User: What surface of the bacterial antitoxin HigA-1 does this nanobody cover?

Target: MRKTKRRPVSVGEMLKVEFLEPMGITSKALAEAMGVHRNTVSNLINGGVLTAPVAIKLAAALGNTPEFWLNIQHAVDLWDTRNRYQEEAKFVKPLFVSLEQSART

Starting binder: EVQLLESGGGEVQPGGSLRLSCAASGFTLSNYLMSWYRQAPGKQREWVSHISPDGSTIYAESVKGRFTISRDNAKNTLYLQMSSLRAEDTAVYYCARSGVLGGEYEKVWGQGTLVTVKP

Here is the predicted structure of the unmutated complex.
Amino acid sequence: MRKTKRRPVSVGEMLKVEFLEPMGITSKALAEAMGVHRNTVSNLINGGVLTAPVAIKLAAALGNTPEFWLNIQHAVDLWDTRNRYQEEAKFVKPLFVSLEQSART
Amino acid sequence: EVQLLESGGGEVQPGGSLRLSCAASGFTLSNYLMSWYRQAPGKQREWVSHISPDGSTIYAESVKGRFTISRDNAKNTLYLQMSSLRAEDTAVYYCARSGVLGGEYEKVWGQGTLVTVKP
Repeated sequence: MRKTKRRPVSVGEMLKVEFLEPMGITSKALAEAMGVHRNTVSNLINGGVLTAPVAIKLAAALGNTPEFWLNIQHAVDLWDTRNRYQEEAKFVKPLFVSLEQSART
Repeated sequence: EVQLLESGGGEVQPGGSLRLSCAASGFTLSNYLMSWYRQAPGKQREWVSHISPDGSTIYAESVKGRFTISRDNAKNTLYLQMSSLRAEDTAVYYCARSGVLGGEYEKVWGQGTLVTVKP
């Protein structure tokens, strides 16, 4: 069965098209505000992985939350991981059938 | 189907106030980065404000302190409270839904609502 859903938006794509471009902020200016090397920002824009330390600085510079950015990265990571390791998960034995299915009786 | 419907535009004197509304249908507004943009005649569309799913807000420097973005999740409606309006604020205002957490990037625009600040 084919899935029709494409890969989720990356942090870099969201940053570029919804923050930097509309706000008229260059990658250089963002890196300076974050106190990081310009490559940190350019790597993100090119699809690099966002880490928690960088997310804290990014959110502080832009006035939002690290959770906003990390949730975007988490969705990408989960999507990529499911596509890579879903066969391995089929062999994992659940420890419980379901706690909600346990009768109180 | 996804739709955004702006309303609340009109004429106002300098220093006046207006509240714009954007009724969303076909999706849950609070799961998306929601935005206001504006376009004055003969100018490029410019960004005004964002509200993120976590409720954090960001404003363009030209409107900071005068405009407030908010939402009512029960009504699935985005708002822009505008105060201390100036002639430079005259524009068609658009709400937009941006690509999101766990989904493809897609931007959806409303039809716009005109705000005119009389000189």

Reply: It covers a helical face running from Glu13 to Met23, a neighbouring patch around Thr65 and Phe68, and the loop from Arg6 to Val9. Numbering is sequential along each chain, without an antibody scheme. All structures and binding effects here are computed predictions, not laboratory measurements.

User: Binder Ser52 in CDR2 grazes target Asn64 and Phe68, and Gly103 in CDR3 shares a backbone hydrogen bond with target Val9. Judge Ser52Ile+Gly103Gln: does binding drop?

Reply: No, it is predicted to hold steady, so the starting design remains the current lead. Ile52 rests against both neighbours and Gln103 keeps the backbone bond, while binder Leu101 leaves target Ile72. These changes may cancel.

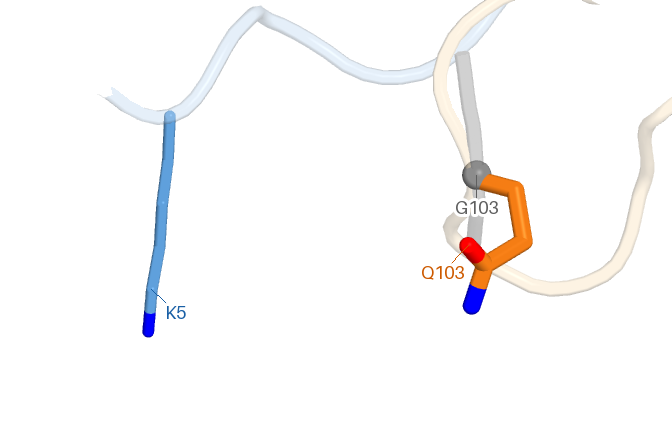
Gly103Gln near target Lys5, with the old residue gray, the new one orange and the target blue. In every panel, a dashed line is a polar contact in that particular model; the description keeps to bonds found in a majority of the models.

User: Binder Ser98 hydrogen-bonds to target Glu18, and Glu104 forms a salt bridge with target Arg6. With Ser98Thr+Glu104Ser, is there a gain, a loss or no real change?

Reply: A predicted loss. Thr98 keeps its bond, but Ser104 has no lasting contact and the backbone bond to target Val9 disappears. CDR3 probably holds the target's loop less securely.

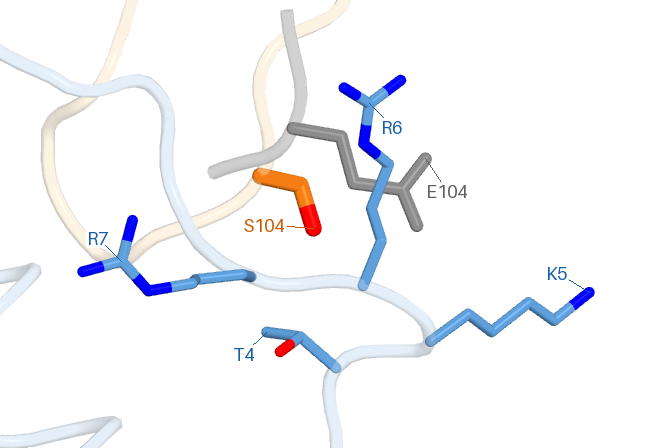
Glu104Ser beside target Thr4, Lys5, Arg6 and Arg7.

User: Binder Leu33 in CDR1 sits against target Glu18 and Phe19, and Leu101 against target Ile72. Does Leu33Phe+Leu101Phe improve recognition?

Reply: No, modelled recognition worsens sharply. Phe33 additionally reaches target Met14 and Phe68, but Phe101 finds no steady partner and binder Asp54 loses its bond to target Thr65. The larger rings may disturb the surrounding fit.

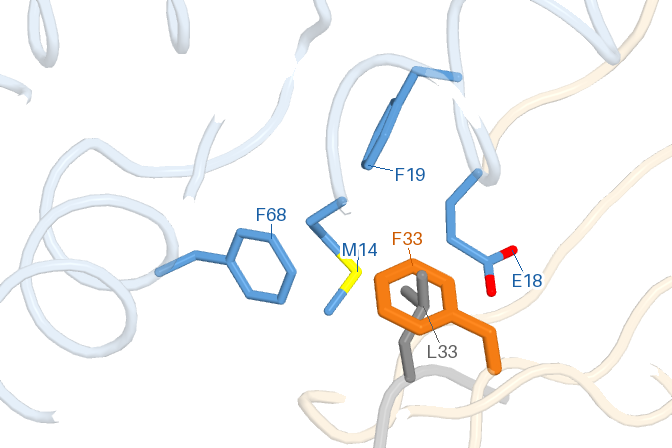
Leu33Phe among target Met14, Glu18, Phe19 and Phe68.

User: Binder Tyr105 lies across target Val9, Glu13 and Val17 and, like Ser98, bonds to target Glu18. Would Ser98Thr+Tyr105Asn be expected to raise or lower binding?

Reply: Lower it, most likely. Asn105 makes no stable contact, and neither position now hydrogen-bonds to Glu18. Asparagine seems too short to stand in for the ring, though both replacements may contribute.

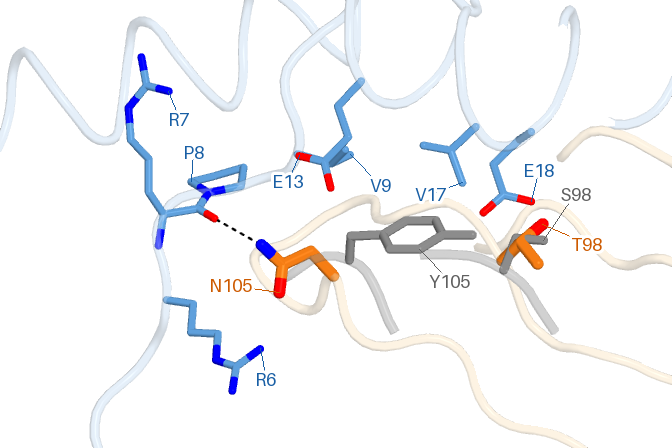
Ser98Thr+Tyr105Asn with target Val9, Glu13, Val17 and Glu18.

User: Would Glu104Gln alone, removing the charge that pairs with target Arg6, make a stronger or weaker candidate?

Reply: Neither; the prediction is about equivalent. Gln104 still leans on Arg6 without the salt bridge, and binder Tyr32 gains a hydrogen bond to target Arg2. The charge appears dispensable here.

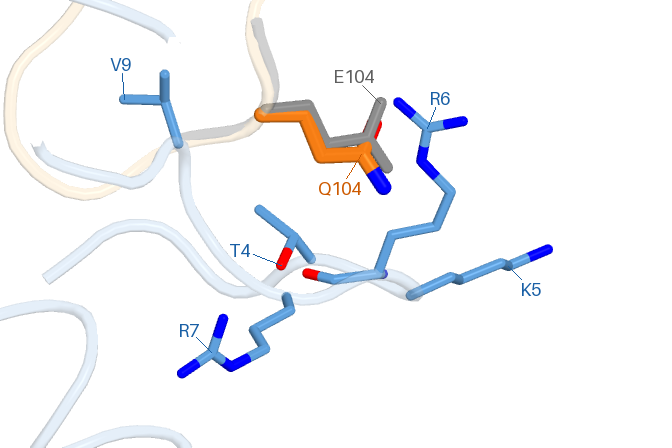
Glu104Gln beside target Lys5, Arg6 and Arg7.

User: Binder Leu101 touches target Ile72, and Gly103 bonds to the backbone of target Val9. Summarise the consequence of Leu101Tyr+Gly103Gln.

Reply: Enhanced predicted binding, and both replacements enter the current lead. Tyr101 spreads over target Asn71, Ile72 and Ala75, while Gln103 retains the backbone bond. The broader contact plausibly helps, but neither replacement is tested alone.

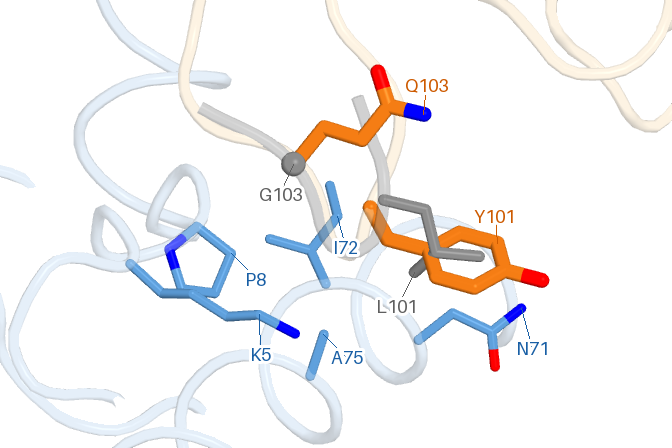
Leu101Tyr+Gly103Gln with target Pro8, Asn71, Ile72 and Ala75.

User: Binder Ser56 touches target Asn64, and Tyr101 covers that patch around target Ile72. Does binding drop with Ser56Arg+Tyr101Arg?

Reply: Yes, it drops steeply in the model. Arg56 meets target Thr65, while Arg101 abandons the patch and only brushes target Arg6. The Arg6 salt bridge and Val9 backbone bond both go, perhaps because added positive charge unsettles CDR3 beside this basic loop.

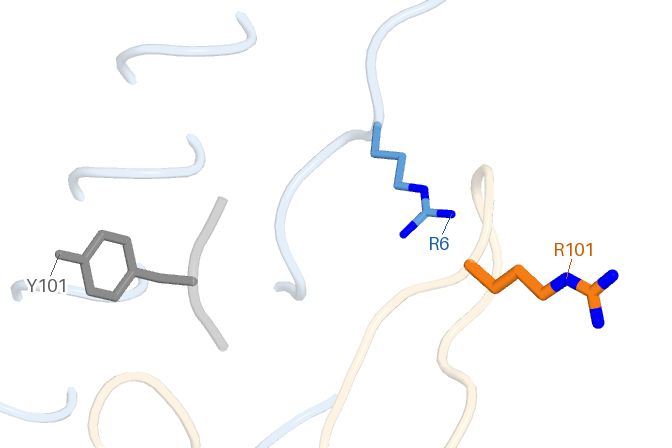
Tyr101Arg near target Arg6, with the old binder laid onto the new pose.

User: Binder Ser98 and Tyr105 both hydrogen-bond to target Glu18. Say we introduce Ser98Phe+Tyr105Glu: gain, loss or no real change?

Reply: A large computed loss. Phe98 contacts target Val9, Met14 and Glu18, and Glu105 bonds to the Val9 backbone, but neither hydrogen-bonds to Glu18. Glu105 also sits near target Glu13, where like charges probably repel, and the salt bridge to target Arg6 breaks.

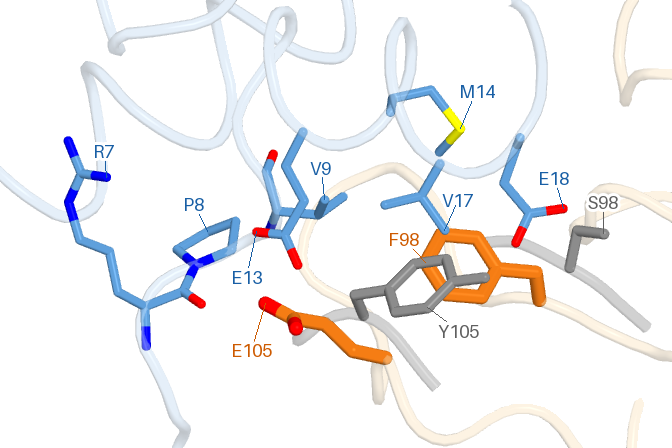
Ser98Phe+Tyr105Glu with target Val9, Glu13, Met14 and Glu18.

User: Does Tyr101Ser, removing the ring that covers target Asn71, Ile72 and Ala75, improve recognition?

Reply: No, predicted recognition is essentially unaffected, and the current lead keeps tyrosine. Ser101 still touches Asn71 and Ile72 and adds a hydrogen bond to the Asn71 backbone, which may compensate for its smaller size.

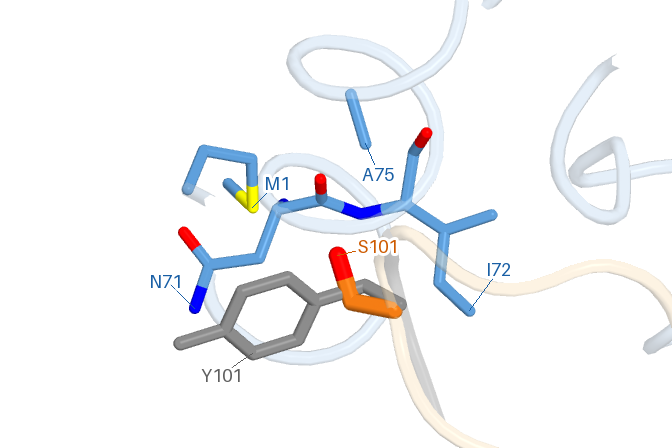
Tyr101Ser beside target Asn71, Ile72 and Ala75.

User: Binder Asp54 hydrogen-bonds to target Thr65. Would Asp54Asn be expected to raise or lower binding?

Reply: Lower it, most likely. Asn54 loses the bond and scarcely reaches Thr65. The two side chains are similar in size, so the charged carboxylate is probably the better hydrogen-bond acceptor here.

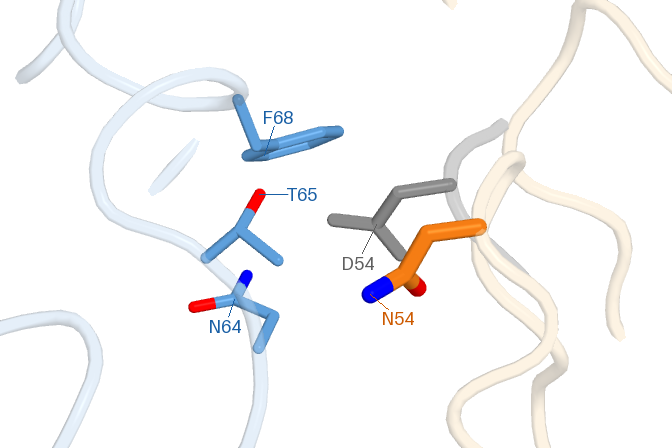
Asp54Asn beside target Asn64, Thr65 and Phe68.

User: Binder Tyr101 rests on the target's Ile72 patch, while Gly102 skims target Pro8 and Ala75. Is Tyr101His+Gly102Ser a stronger or weaker candidate?

Reply: Stronger, by the prediction, and both join the current lead. His101 turns to target Arg6, while binder Ser102 and Val100 pair backbone to backbone with target Arg7 and Val9, respectively. This rearrangement seems to outweigh the hydrogen bonds lost by binder His50, Ser98 and Gln103, though the credit cannot be divided between the replacements.

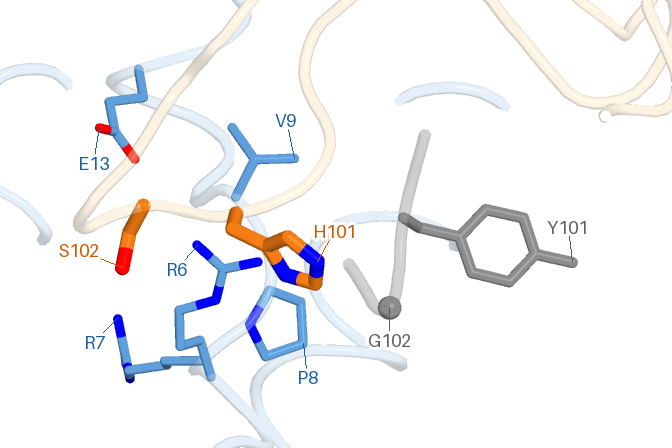
Tyr101His+Gly102Ser along target Arg6 to Val9, with the old binder laid onto the new pose.

User: Binder Tyr105 contacts target Val9, Val17 and Glu18, and Lys107 forms a salt bridge with that glutamate. Summarise the consequence of Tyr105Arg+Lys107Asn.

Reply: Greatly reduced binding is predicted. Arg105 pairs with target Glu13, Asn107 hardly reaches Glu18, and the binder shifts position. The new salt bridge apparently cannot replace the ring's packing and both residues' hold on Glu18.

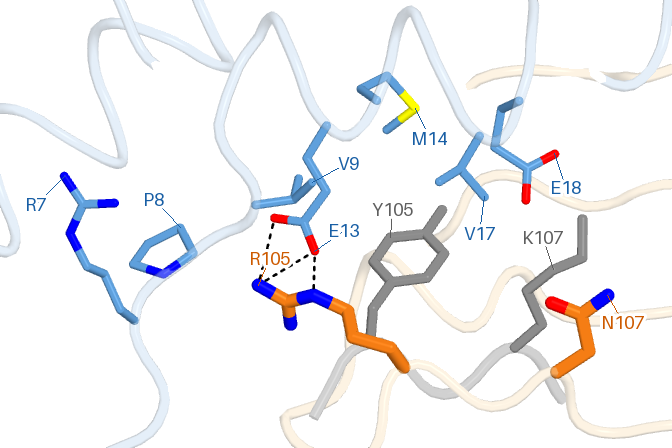
Tyr105Arg+Lys107Asn with target Val9, Glu13, Val17 and Glu18.

User: Binder Ser52 now rests against target Phe68. Judge Ser52Met: does binding drop?

Reply: No, predicted binding climbs, and Met52 enters the current lead. It contacts target Asn64 and Phe68, and binder His50 regains its bond to the backbone of target Glu18, although binder Asp54 and Ser56 lose some packing. Isoleucine reaches the same residues without a gain in an earlier paired candidate, so methionine's flexibility or the changed surroundings may matter.

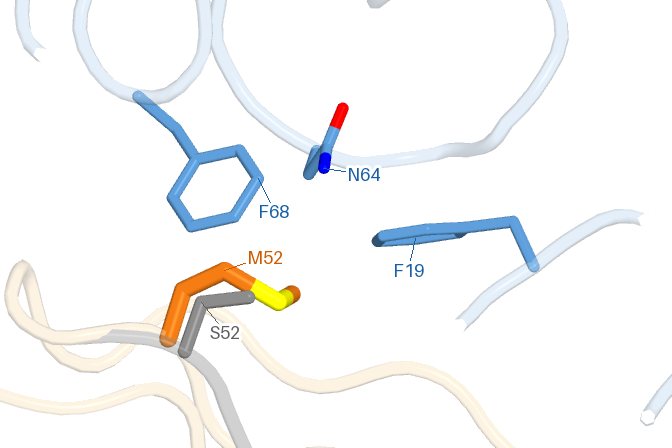
Ser52Met among target Phe19, Asn64 and Phe68.

User: Binder Glu104 still pairs with target Arg6. Say we put Glu104Gln into this lead: gain, loss or no real change?

Reply: No real change is predicted, so Glu104 stays. Gln104 only grazes Arg6, again suggesting that this salt bridge adds little.

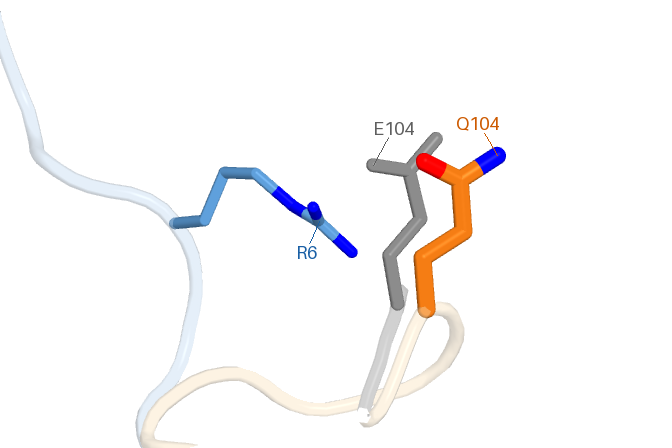
Glu104Gln beside target Arg6.

User: Binder Leu33 contacts target Glu18, Phe19 and Phe68, and Asp54 bonds to target Thr65. Does Leu33Gly+Asp54Ser improve recognition?

Reply: No, computed recognition is far worse. The binder cannot be placed reliably, so there are no new contacts to interpret. Removing a hydrophobic support and a polar anchor together is a plausible cause.

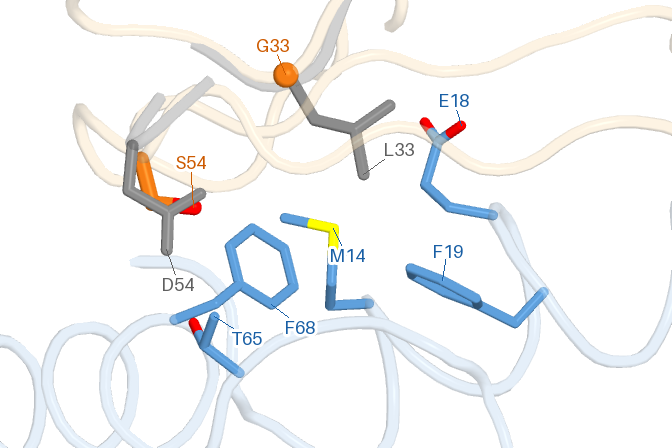
Leu33Gly+Asp54Ser laid onto the earlier design's pose, with target Glu18, Phe19, Thr65 and Phe68.

User: Binder His50 touches target Phe19 and bonds to the backbone of target Glu18, while Gln103 has no steady partner. Would His50Tyr+Gln103Trp be expected to raise or lower binding?

Reply: Lower it, most likely. Tyr50 keeps those contacts, adds another bond to Glu18 and reaches target Met23, while Trp103 brushes target Glu13. The contacts do not explain the decline.

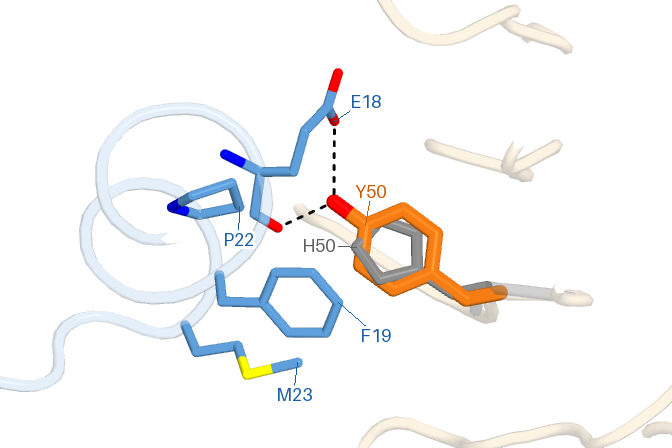
His50Tyr with target Glu18, Phe19, Pro22 and Met23.

User: Binder Ser35 in CDR1 lightly touches target Glu18, and Ser102 pairs with the backbone of target Arg7. Is Ser35Tyr+Ser102Val a stronger or weaker candidate?

Reply: Much weaker, the model suggests. Tyr35 bonds to Glu18, but Val102 moves to target Ala75, and the backbone bonds to target Arg7 and Val9 vanish. Binder Leu33 and His50 also stop packing against Glu18, so crowding there and loop displacement may both contribute.

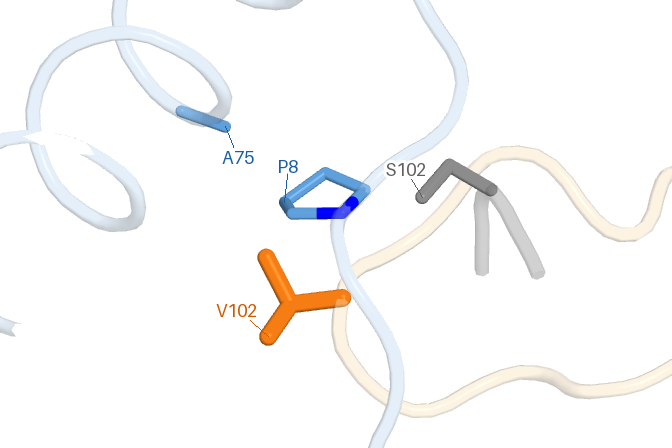
Ser102Val near target Pro8 and Ala75, with the old binder laid onto the new pose.

User: Binder Leu33 sits against target Glu18, Phe19 and Phe68, and Glu104 pairs with target Arg6. Summarise the consequence of Leu33Phe+Glu104Arg.

Reply: Strongly reduced predicted binding. Phe33 adds target Met14, while Arg104 puts a positive charge beside Arg6. Since neutral glutamine is tolerated at 104, repulsion or excess bulk at 33 is a likelier cause than the missing salt bridge.

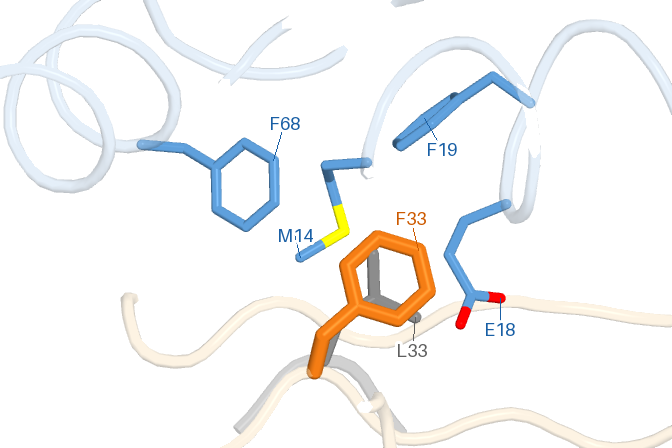
Leu33Phe against target Met14, Glu18, Phe19 and Phe68.

User: Which design is best overall, and what does this target want from a binder?

Reply: The best carries Ser52Met+Leu101His+Gly102Ser+Gly103Gln. It is predicted to bind far better than the start, with a confidently modelled interface.

Final binder: EVQLLESGGGEVQPGGSLRLSCAASGFTLSNYLMSWYRQAPGKQREWVSHIMPDGSTIYAESVKGRFTISRDNAKNTLYLQMSSLRAEDTAVYYCARSGVHSQEYEKVWGQGTLVTVKP

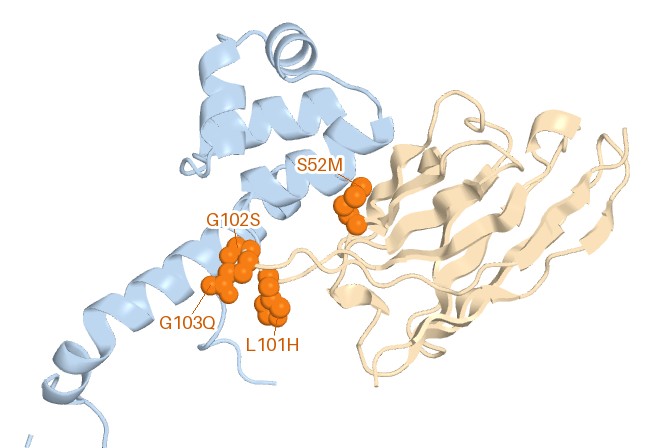
The final complex, with the target pale blue, the binder pale orange and side chains that differ from the start as orange spheres.

The predictions favor a binder that surrounds target Glu18, using Tyr105 for packing and a hydrogen bond, Lys107 for opposite charge, and His50 for a bond to its backbone. They favor hydrophobic cover for target Phe19 and Phe68, supplied by binder Leu33, Met52, Pro53 and Ile58, with framework Tyr37 and Trp47 over target Pro22. Binder position 54 prefers aspartate to asparagine opposite target Thr65.

Along the target's loop, they favor backbone pairing from binder Val100 and Ser102, with His101 against target Arg6. Binder position 104 can be acidic or neutral glutamine.

The remaining cautions come from paired replacements and are less certain. In the binder, the predictions disfavor phenylalanine or glycine at 33, large rings at 35 or 98, valine at 102, losing the tyrosine at 105, and arginine near target Arg6. Extra contacts at one position are no assurance of improvement, especially when established hydrogen bonds disappear elsewhere.